# An antibody Fv against a DUF1871 protein, variant by variant

The target is a DUF1871 domain-containing protein from Bacillales.

Target sequence (residues cited without a prefix): MEGSKMLNEKLREVINKWDPLGLGPGAYEVEVVDIIQAVHEIDDLKYLAKRIQFIYEFSFEESIPLPECQKVARRMLLLKETSPYAV

Starting Fv (heavy chain H: and light chain L:, each numbered sequentially): VH: QVQLVQSGAEVKKPGSSVKVSCKASGYTFKSHNIHWVRQAPGQGLEWMGIISPKSGYGYYNQRFKGRVTITADESTSTAYMELSSLRSEDTAVYYCARQGSGRLSLDYWGQGTLVTVSS VL: DIVMTQTPLSLSVTPGQPASISCRSSQSLLHSNGNTYLHWYLQKPGQSPQLLIYKVSNRFSGVPDRFSGSGSGTDFTLKISRVEAEDVGVYYCMQGYTLRHTFGQGTKLEIK

Predicted starting complex, target first:
Amino acid sequence: MEGSKMLNEKLREVINKWDPLGLGPGAYEVEVVDIIQAVHEIDDLKYLAKRIQFIYEFSFEESIPLPECQKVARRMLLLKETSPYAV
Amino acid sequence: QVQLVQSGAEVKKPGSSVKVSCKASGYTFKSHNIHWVRQAPGQGLEWMGIISPKSGYGYYNQRFKGRVTITADESTSTAYMELSSLRSEDTAVYYCARQGSGRLSLDYWGQGTLVTVSS
Amino acid sequence: DIVMTQTPLSLSVTPGQPASISCRSSQSLLHSNGNTYLHWYLQKPGQSPQLLIYKVSNRFSGVPDRFSGSGSGTDFTLKISRVEAEDVGVYYCMQGYTLRHTFGQGTKLEIK
């Protein structure tokens, strides 16, 4: 069983459902990869939210409001913390 | 015209820090990210990190994690790269470069700043 | 990290002859927005790098039309139709697809 792979699949689902720019599934392939990496690197909610905001700003030159980034970051950190394979 | 003018060459001792400045002119500073790239003597280009003057957010190559800080001061249109705990292998020319609109790559570069680390 | 591999690492060209430099990425640089974030730079002796080609095939302002870029996905080529003395230097490809940017090793172009 591939615990890290299962977590990443759940994270990908969360990010794709979020769709903060209304572009639909498949529009965020590289951003998903960058965000998943960020979730594995960052435990602090505020720092993760700022990283997510920057990833979208870099890719699309648009600022997603930080509170929206915080909401999705909180969900992803919860998935990471409660995953039996997240080590 | 777009210009990035960097601070002058520095000679540093191992264990110290260096802060290189990059003064921008000829465009709206806040609207373009600034990257830092270094080049050791006889070597290729190494990406160090990026700063958004708009948000103040900096992201760094993990190779330099804990040693590099990239900042921007909108009031002076100046970006900074600070590298701490210097080692001899940090001897390099340090470049700043502007990211063009629409993610049009690194379109304008500073003249480079030689940092020499020796005892 | 996306690894960028250039070939050749060095080439010598008779003036007036063509030159071709390849760059391969370890994964696709094609974004869902239709852009491919592969760029080419020239560093002339003693100078800063300068942008030649952005997003595979677009010449930057002031770049002569003897420079052209092509490719897709993971395989890219920079061509110089007729090499001139001023083209001497090191050519780098770079990917700007991911947040963490990476350069190729460089290709040194010399005149015979």
């Amino acid at each position: 069983m591939e615990g890290s792979k299962m977590l990443n699949e759940k994270l990908r689902e969360v990010i794709n459902k979020w769709d903060p720019l209304g572009l639909g599934p498949g529009a965020y392939e590289v951003e998903v990869v960058d965000i998943i990496q960020a979730v594995h690197e960052i435990d602090d909610l505020k720092y993760l939210a700022k990283r997510i905001q920057f990833i979208y700003e870099f890719s699309f030159e648009e600022s997603i409001p930080l509170p929206e980034c915080q909401k999705v970051a909180r969900r992803m950190l919860l998935l990471k913390e409660t995953s039996p394979y997240a080590v | 015209q777009v210009q990035l003018v960097q601070s002058g060459a520095e000679v540093k001792k191992p264990g110290s820090s260096v802060k290189v400045s990059c003064k921008a002119s000829g465009y709206t500073f806040k609207s373009h990210n600034i990257h830092w790239v270094r080049q050791a003597p006889g070597q290729g280009l190494e990406w160090m990190g990026i700063i958004s003057p708009k948000s103040g957010y900096g992201y760094y190559n993990q190779r330099f994690k804990g040693r590099v800080t990239i900042t921007a001061d909108e009031s002076t249109s100046t970006a900074y790269m600070e590298l701490s705990s210097l080692r001899s292998e940090d001897t390099a020319v340090y470049y700043c470069a502007r990211q063009g609109s629409g993610r049009l790559s690194l379109d304008y570069w500073g003249q480079g700043t030689l940092v020499t680390v020796s005892s | 990290d996306i690894v960028m591999t250039q070939t050749p690492l060095s080439l010598s060209v008779t003036p007036g002859q063509p030159a071709s430099i390849s760059c391969r990425s370890s994964q696709s640089l094609l974004h869902s927005n239709g852009n491919t974030y592969l760029h080419w730079y020239l560093q002339k002796p003693g100078q800063s790098p300068q942008l030649l080609i952005y997003k595979v095939s677009n010449r930057f302002s002031g770049v002569p039309d003897r420079f052209s870029g092509s490719g897709s996905g993971t395989d890219f080529t920079l061509k110089i139709s007729r090499v001139e003395a001023e083209d001497v230097g090191v050519y780098y490809c770079m990917q700007g697809y991911t947040l963490r940017h990476t350069f190729g090793q460089g290709t040194k172009l010399e005149i015979k």

All structures and binding effects here are computed rather than measured, so read them as predictions.

## 1. L:L99P

In CDR-L3, L:Leu99 rests against the target's helical residues Phe54 and Phe58. With proline in its place, predicted affinity rises, and the variant becomes the parent, the design on which edits are made.

Proline keeps both contacts. Elsewhere, H:Tyr59 now reaches Phe54, L:His31 meets Val30, and L:Ser32 gains a hydrogen bond to the Gly26 backbone. Proline restricts backbone rotation, so it may hold the loop in a shape that seats its neighbors better.

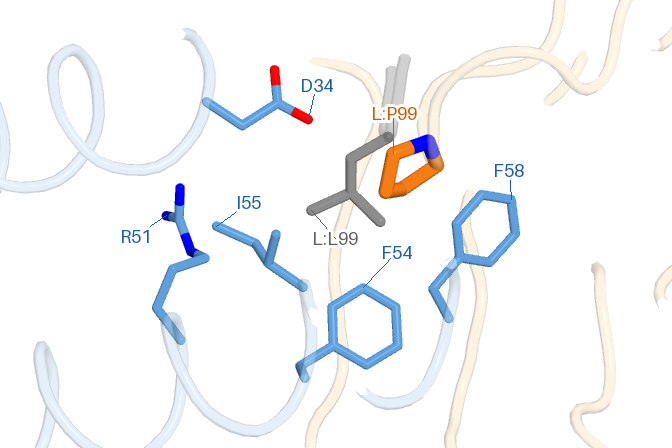
L:L99P near Phe54, Ile55 and Phe58, with the old side chain gray, the new one orange and target residues blue. The close-ups each come from a single predicted structure, whose polar contacts are dashed; the text goes by what most predictions agree on, which may be fewer bonds.

## 2. H:S55L

H:Ser55, in CDR-H2, only grazes Gln53 and Glu57. The leucine variant underperforms in silico and is set aside.

Leucine lies against Gln53, Phe54 and Glu57, but H:Ser52 loses its hydrogen bond to Glu57. H:Tyr57 also leaves Arg51, bonding instead to Gln53 and the Lys50 backbone. In this parent, the rearrangement may cost more than the added packing returns.

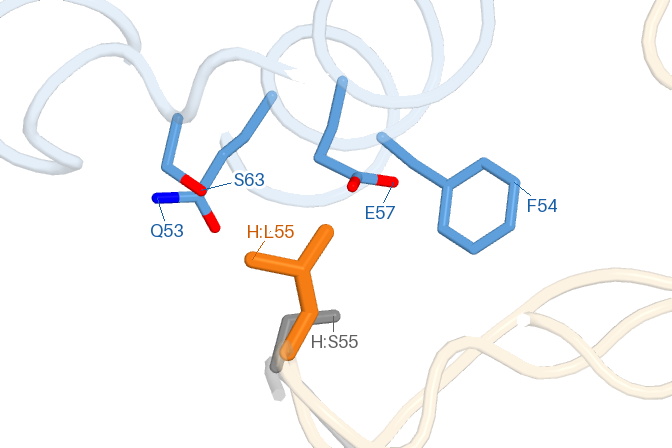
H:S55L beside Gln53, Phe54 and Glu57.

## 3. H:Y59Q

The CDR-H2 residue H:Tyr59 leans on Arg51 and Phe54. Predicted affinity falls with glutamine, so tyrosine stays.

Glutamine hardly reaches either partner, and L:Ser32 loses its bond to Gly26. A broad aromatic ring probably covers the arginine and phenylalanine better than a slender, flexible amide side chain can.

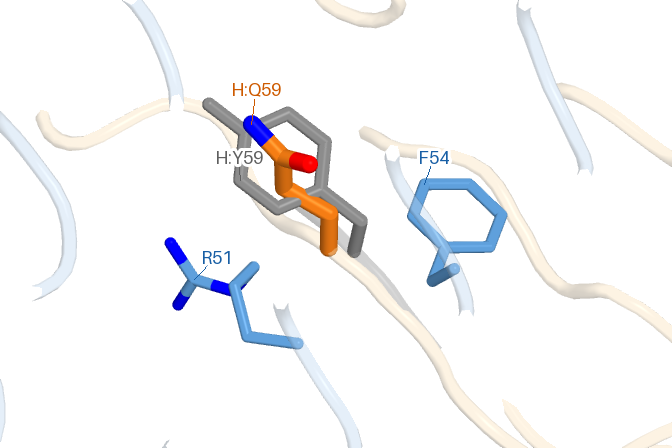
H:Y59Q with Arg51 and Phe54.

## 4. H:Y57N + H:Y59W + H:R103Y + L:S32T

H:Tyr57 contacts Lys50, Arg51 and Phe54, with a hydrogen bond to Arg51, while H:Tyr59 covers Arg51 and Phe54. In CDR-H3, H:Arg103 lies along Phe58 and Ser59, bonds to the Ser59 backbone, and uses its own backbone to bond to Glu61. In CDR-L1, L:Ser32 bonds to the backbone of Gly26 and Ala27. Replacing all four is predicted to destabilize the complex, and the parent stands.

H:Asn57 bonds to Lys50 and Gln53 but gives up Arg51, H:Trp59 adds Ile55, and L:Thr32 trades the Gly26 bond for contact with Glu29. H:Ser55 gains a bond to Glu57, whereas H:Tyr103 finds no lasting partner. The losses plausibly outweigh the gains, though no single edit can be blamed.

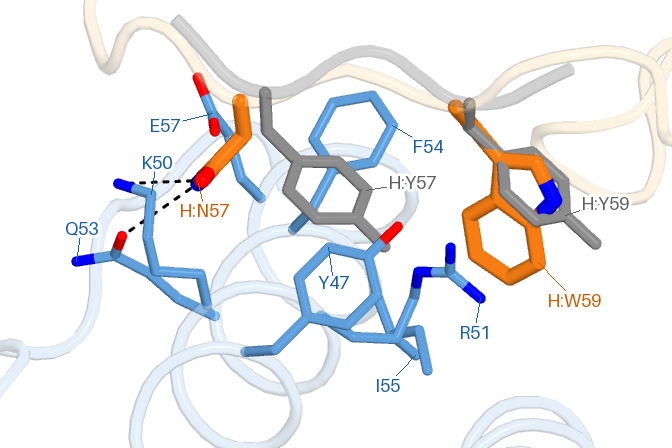
H:Y57N + H:Y59W among Lys50, Arg51, Gln53, Phe54 and Ile55.

## 5. L:Y97L

L:Tyr97, in CDR-L3, sits against Val30. Leucine here is predicted to be advantageous and is carried forward.

It touches the same valine, and the H:Arg103 backbone bond to Glu61 disappears, so the contacts do not explain the gain. A compact aliphatic side chain may simply fit valine better than a bulky ring with a polar tip.

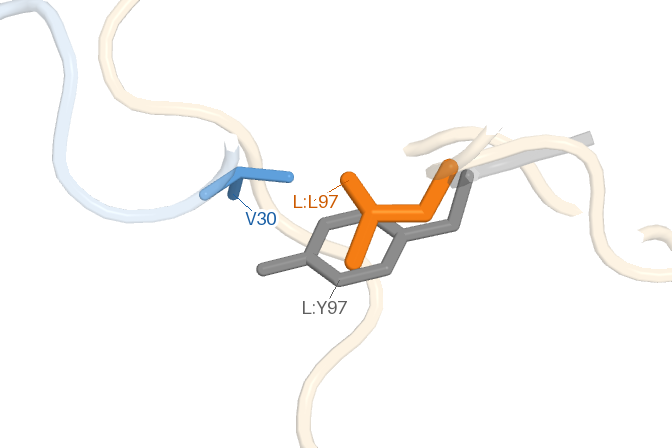
L:Y97L next to Val30.

## 6. H:S55L

H:Ser55 still only brushes Gln53 and Glu57 in the parent that now carries L:Leu97. This time leucine leaves predicted affinity about level, and the parent is unchanged.

Leucine again meets Gln53, Phe54 and Glu57 at the expense of the H:Ser52 bond to Glu57. However, H:Tyr57 keeps hold of Arg51, which may be why the penalty of variant 2 is absent. An edit's effect can depend on its background.

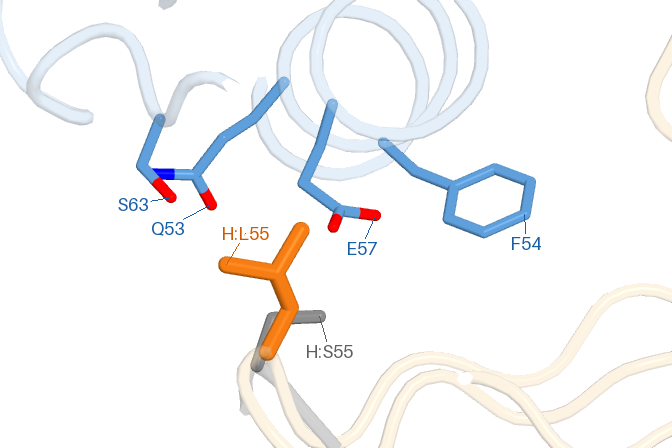
H:S55L with Gln53, Phe54, Glu57 and Ser63.

## 7. H:G102R + L:T98S + L:P99L + L:H101F

The backbone of H:Gly102, in CDR-H3, bonds to Glu61. In CDR-L3, L:Thr98 touches Asp34, L:Pro99 touches Phe54 and Phe58, and L:His101 touches Phe58. Predicted affinity falls sharply with these edits, and none is kept.

Most contacts survive, although L:Ser98 draws back from Asp34, H:Ser52 loses its Glu57 bond, and H:Gln62 gains one to Glu41. This hardly accounts for so large a drop. Undoing the proline favored in variant 1 may contribute, as may losing glycine's backbone freedom.

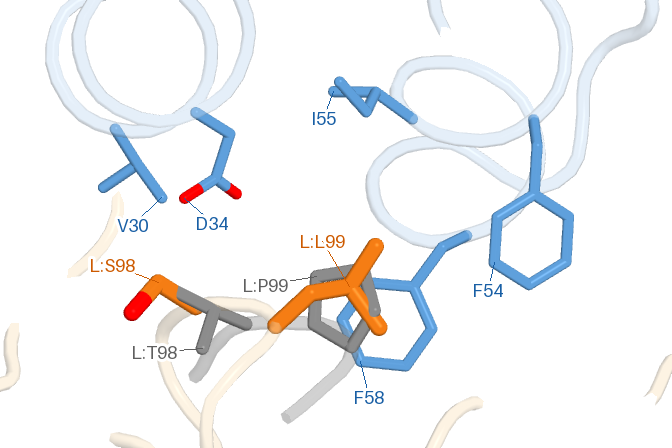
L:P99L + L:T98S near Val30, Asp34, Phe54 and Phe58.

## 8. L:T98S

Here L:Thr98, which rests on Asp34, is changed alone. Serine is predicted to be tolerated, with no clear gain, so the parent keeps threonine.

Lacking the methyl group, serine only skims Val30, Asp34 and Phe58. The Asp34 contact appears to be worth little, and this edit by itself cannot explain variant 7.

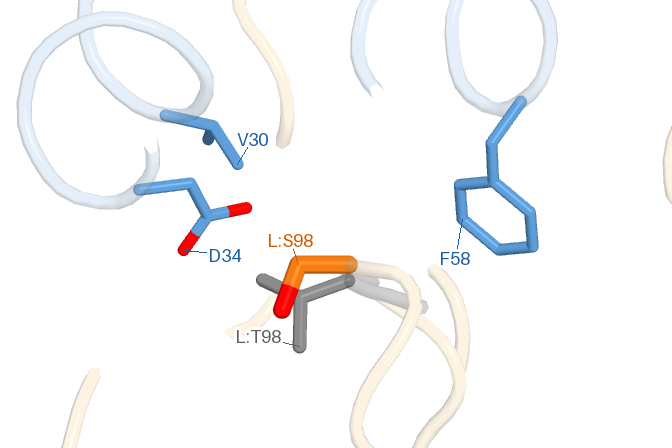
L:T98S beside Val30, Asp34 and Phe58.

## 9. H:S55L + H:G56D + H:Q99M + H:S105G

In CDR-H2, H:Ser55 lightly touches Gln53 and Glu57, and H:Gly56 has no stable target contact. In CDR-H3, H:Gln99 meets Phe58, while H:Ser105 has no regular partner. The combination outperforms the parent in silico, and all four edits are carried forward.

Only H:Leu55 engages the target, at Gln53, Phe54 and Glu57. Since leucine alone was neutral on this same parent, at least one companion edit seems to matter. An effect on loop shape is possible, but the contacts do not reveal which edit is responsible.

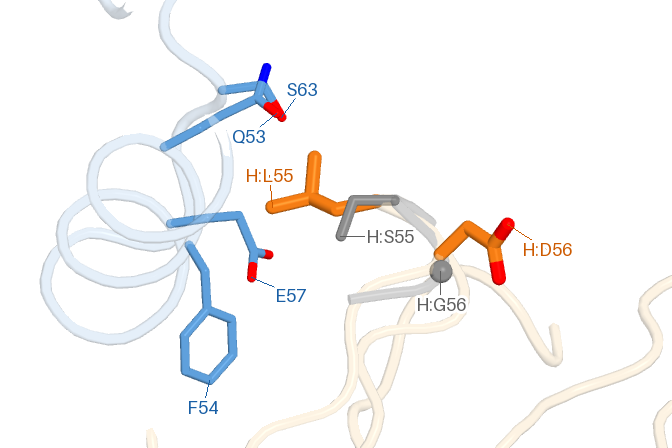
H:S55L + H:G56D near Gln53, Phe54 and Glu57.

## 10. H:Y59Q + H:R103F + L:S32D + L:L97V

H:Tyr59 covers Arg51 and Phe54, H:Arg103 engages Phe58 and Ser59, L:Ser32 bonds to the Gly26 and Ala27 backbone, and L:Leu97 touches Val30. Together the edits are predicted to be severely damaging, and they are discarded.

The Fv cannot be placed reliably on the target, so there are no new contacts to interpret. H:Y59Q was already unfavorable alone. In addition, phenylalanine lacks arginine's hydrogen-bonding side chain, and aspartate might be repelled by Glu29 and Glu31, but these reasons are conjecture.

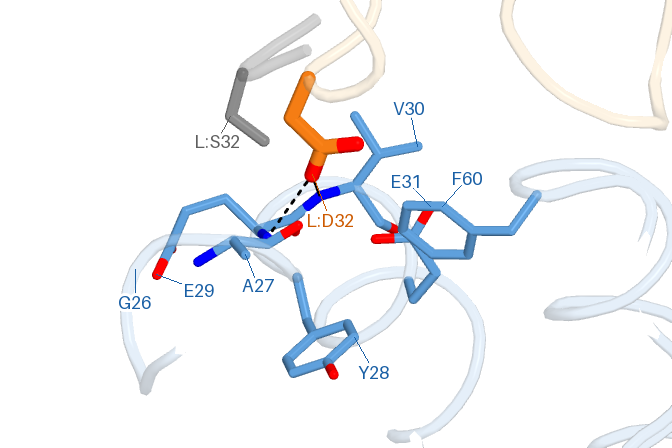
L:S32D with Gly26, Ala27, Glu29 and Glu31.

## 11. H:L104A

H:Leu104 belongs to CDR-H3 but makes no persistent contact with the target. Predicted affinity holds steady with alanine, and the parent is retained.

Alanine makes no contact either, suggesting that bulk at this position contributes little to the interface.

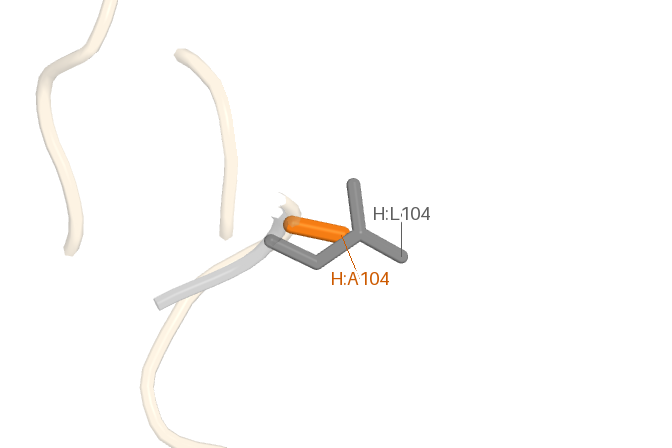
H:L104A, with no target residue near enough to draw.

## 12. H:M99Q

H:Met99 has no steady partner on the target, and this edit restores the starting glutamine. The variant matches the parent in silico, so methionine remains.

Glutamine regains its contact with Phe58 to no evident benefit. Methionine therefore seems unnecessary for the gain in variant 9.

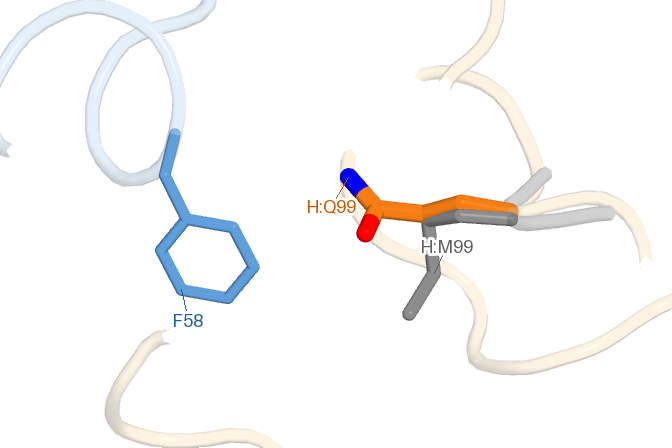
H:M99Q next to Phe58.

## 13. L:T98S

L:Thr98 still contacts Asp34 in the parent with the edited heavy chain. Serine makes no appreciable difference to predicted affinity and is not adopted.

As in variant 8, it makes only glancing contact with Val30, Asp34 and Phe58. Agreement across two backgrounds strengthens the inference that the methyl group is dispensable.

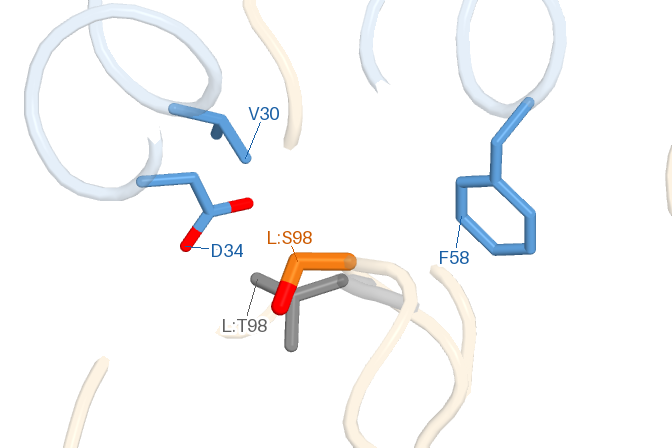
L:T98S with Val30, Asp34 and Phe58.

## 14. H:H32N + H:L55S + H:G58A + L:H101F

Neither H:His32 in CDR-H1 nor H:Gly58 in CDR-H2 consistently touches the target. H:Leu55 lies across Gln53, Phe54 and Glu57, and L:His101 meets Phe58. Predicted affinity decreases, leaving the parent in place.

H:Ser55 exchanges leucine's packing for hydrogen bonds to Glu57 and, through its own backbone, Lys50. L:Phe101 stays on Phe58, H:Asn32 and H:Ala58 gain no partners, and L:Thr98 loses Asp34. Lost packing or altered loop shape could be responsible. L:H101F also appeared in variant 7, but neither variant isolates it.

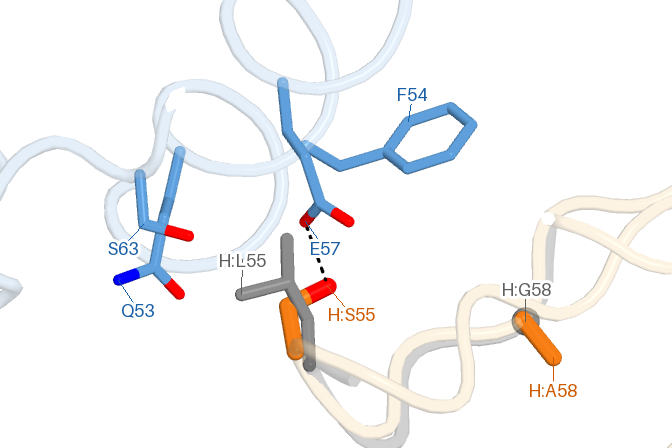
H:L55S + H:G58A near Gln53, Phe54 and Glu57.

## 15. H:S101R

In CDR-H3, H:Ser101 is just within reach of Glu61. Arginine is predicted to be tolerated without advantage, and serine stays.

The longer side chain settles against Glu61, but no salt bridge appears. Opposite charges do not guarantee a gain, and here the cost of ordering and desolvating arginine may cancel the added contact.

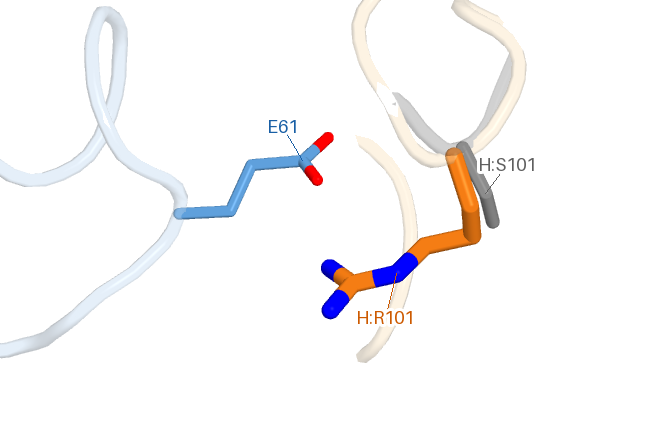
H:S101R beside Glu61.

## 16. H:S52I + H:Y59Q + H:G100N + H:G102Y

In CDR-H2, H:Ser52 touches Phe54, and H:Tyr59 touches Arg51 and Phe54. In CDR-H3, H:Gly100 grazes Glu61, to which the H:Gly102 backbone bonds. This variant underperforms in silico and is dropped.

H:Ile52 spreads over Phe54, Glu57 and Phe58, and H:Lys54 gains a salt bridge to Glu57 and a hydrogen bond to Ser63. The Glu61 contacts persist, but H:Gln59 loses Arg51 and L:Thr98 loses Asp34. Variant 3 makes H:Y59Q a reasonable suspect, though replacing two glycines could also strain CDR-H3.

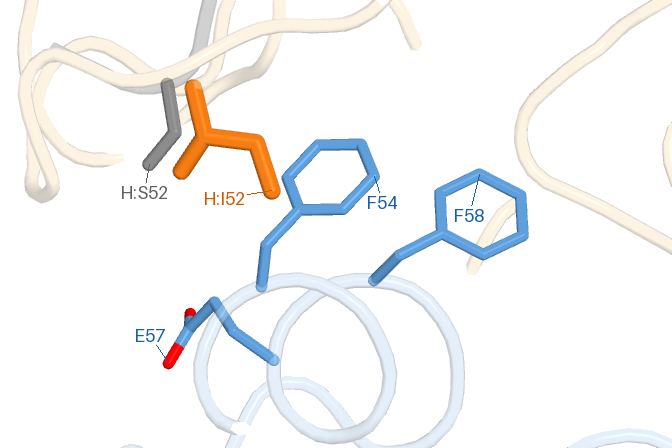
H:S52I with Phe54, Glu57 and Phe58.

## 17. L:S32F

L:Ser32 rests on Ala27 and hydrogen-bonds to the backbone of Gly26 and Ala27. Phenylalanine is predicted neither to stabilize nor to destabilize the complex appreciably, so the parent is kept.

The ring lies against both loop residues without the hydrogen bonds, and L:Thr98 slips off Asp34. Added nonpolar contact may roughly repay the lost bonds.

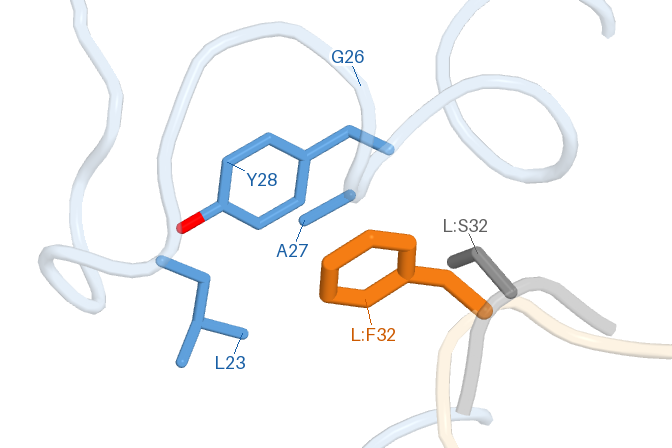
L:S32F near Leu23, Gly26, Ala27 and Tyr28.

## What this target wants from a binder

The best design overall is variant 9, whose predicted affinity is far above that of the start. It carries H:S55L + H:G56D + H:Q99M + H:S105G + L:Y97L + L:L99P, and its interface is modeled with confidence.

Final sequence: VH: QVQLVQSGAEVKKPGSSVKVSCKASGYTFKSHNIHWVRQAPGQGLEWMGIISPKLDYGYYNQRFKGRVTITADESTSTAYMELSSLRSEDTAVYYCARMGSGRLGLDYWGQGTLVTVSS VL: DIVMTQTPLSLSVTPGQPASISCRSSQSLLHSNGNTYLHWYLQKPGQSPQLLIYKVSNRFSGVPDRFSGSGSGTDFTLKISRVEAEDVGVYYCMQGLTPRHTFGQGTKLEIK

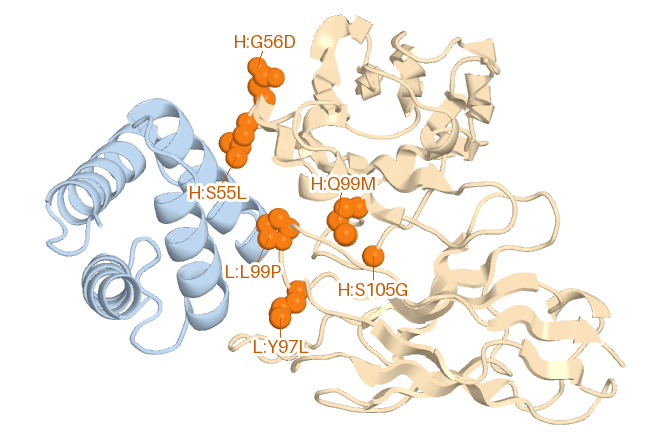
The final complex, with the target pale blue, the binder pale orange and side chains that differ from the start as orange spheres.

The predictions favor a binder that surrounds Phe54 and Phe58. H:Ile50 and L:Pro99 touch both rings. H:Ser52, H:Leu55, H:Tyr57 and H:Tyr59 gather around Phe54, while H:Arg103 and L:His101 meet Phe58. The clearest preferences are proline over leucine at L:99, tyrosine over glutamine at H:59, and leucine over tyrosine at L:97, facing Val30. Leucine at H:55 is favored only together with its companion edits.

Around this nonpolar center, the favored design keeps hydrogen bonds from H:Tyr57 to Arg51, H:Arg103 to the Ser59 backbone, the H:Gly102 backbone to Glu61, and L:His31 to Glu31. At L:32, either serine's hydrogen bonds or phenylalanine's packing suits the loop at Gly26 and Ala27. The substitutions tried singly at L:98, H:99, H:101 and H:104 make little predicted difference.

The predictions argue against giving up the ring at H:59. More tentatively, since the evidence comes from combined edits, they discourage replacing H:Tyr57, H:Arg103, L:His101 or the glycines at H:58, H:100 and H:102, or placing an acid at L:32. They give little reason to add contacts for their own sake, especially where a neighboring interaction is lost in exchange.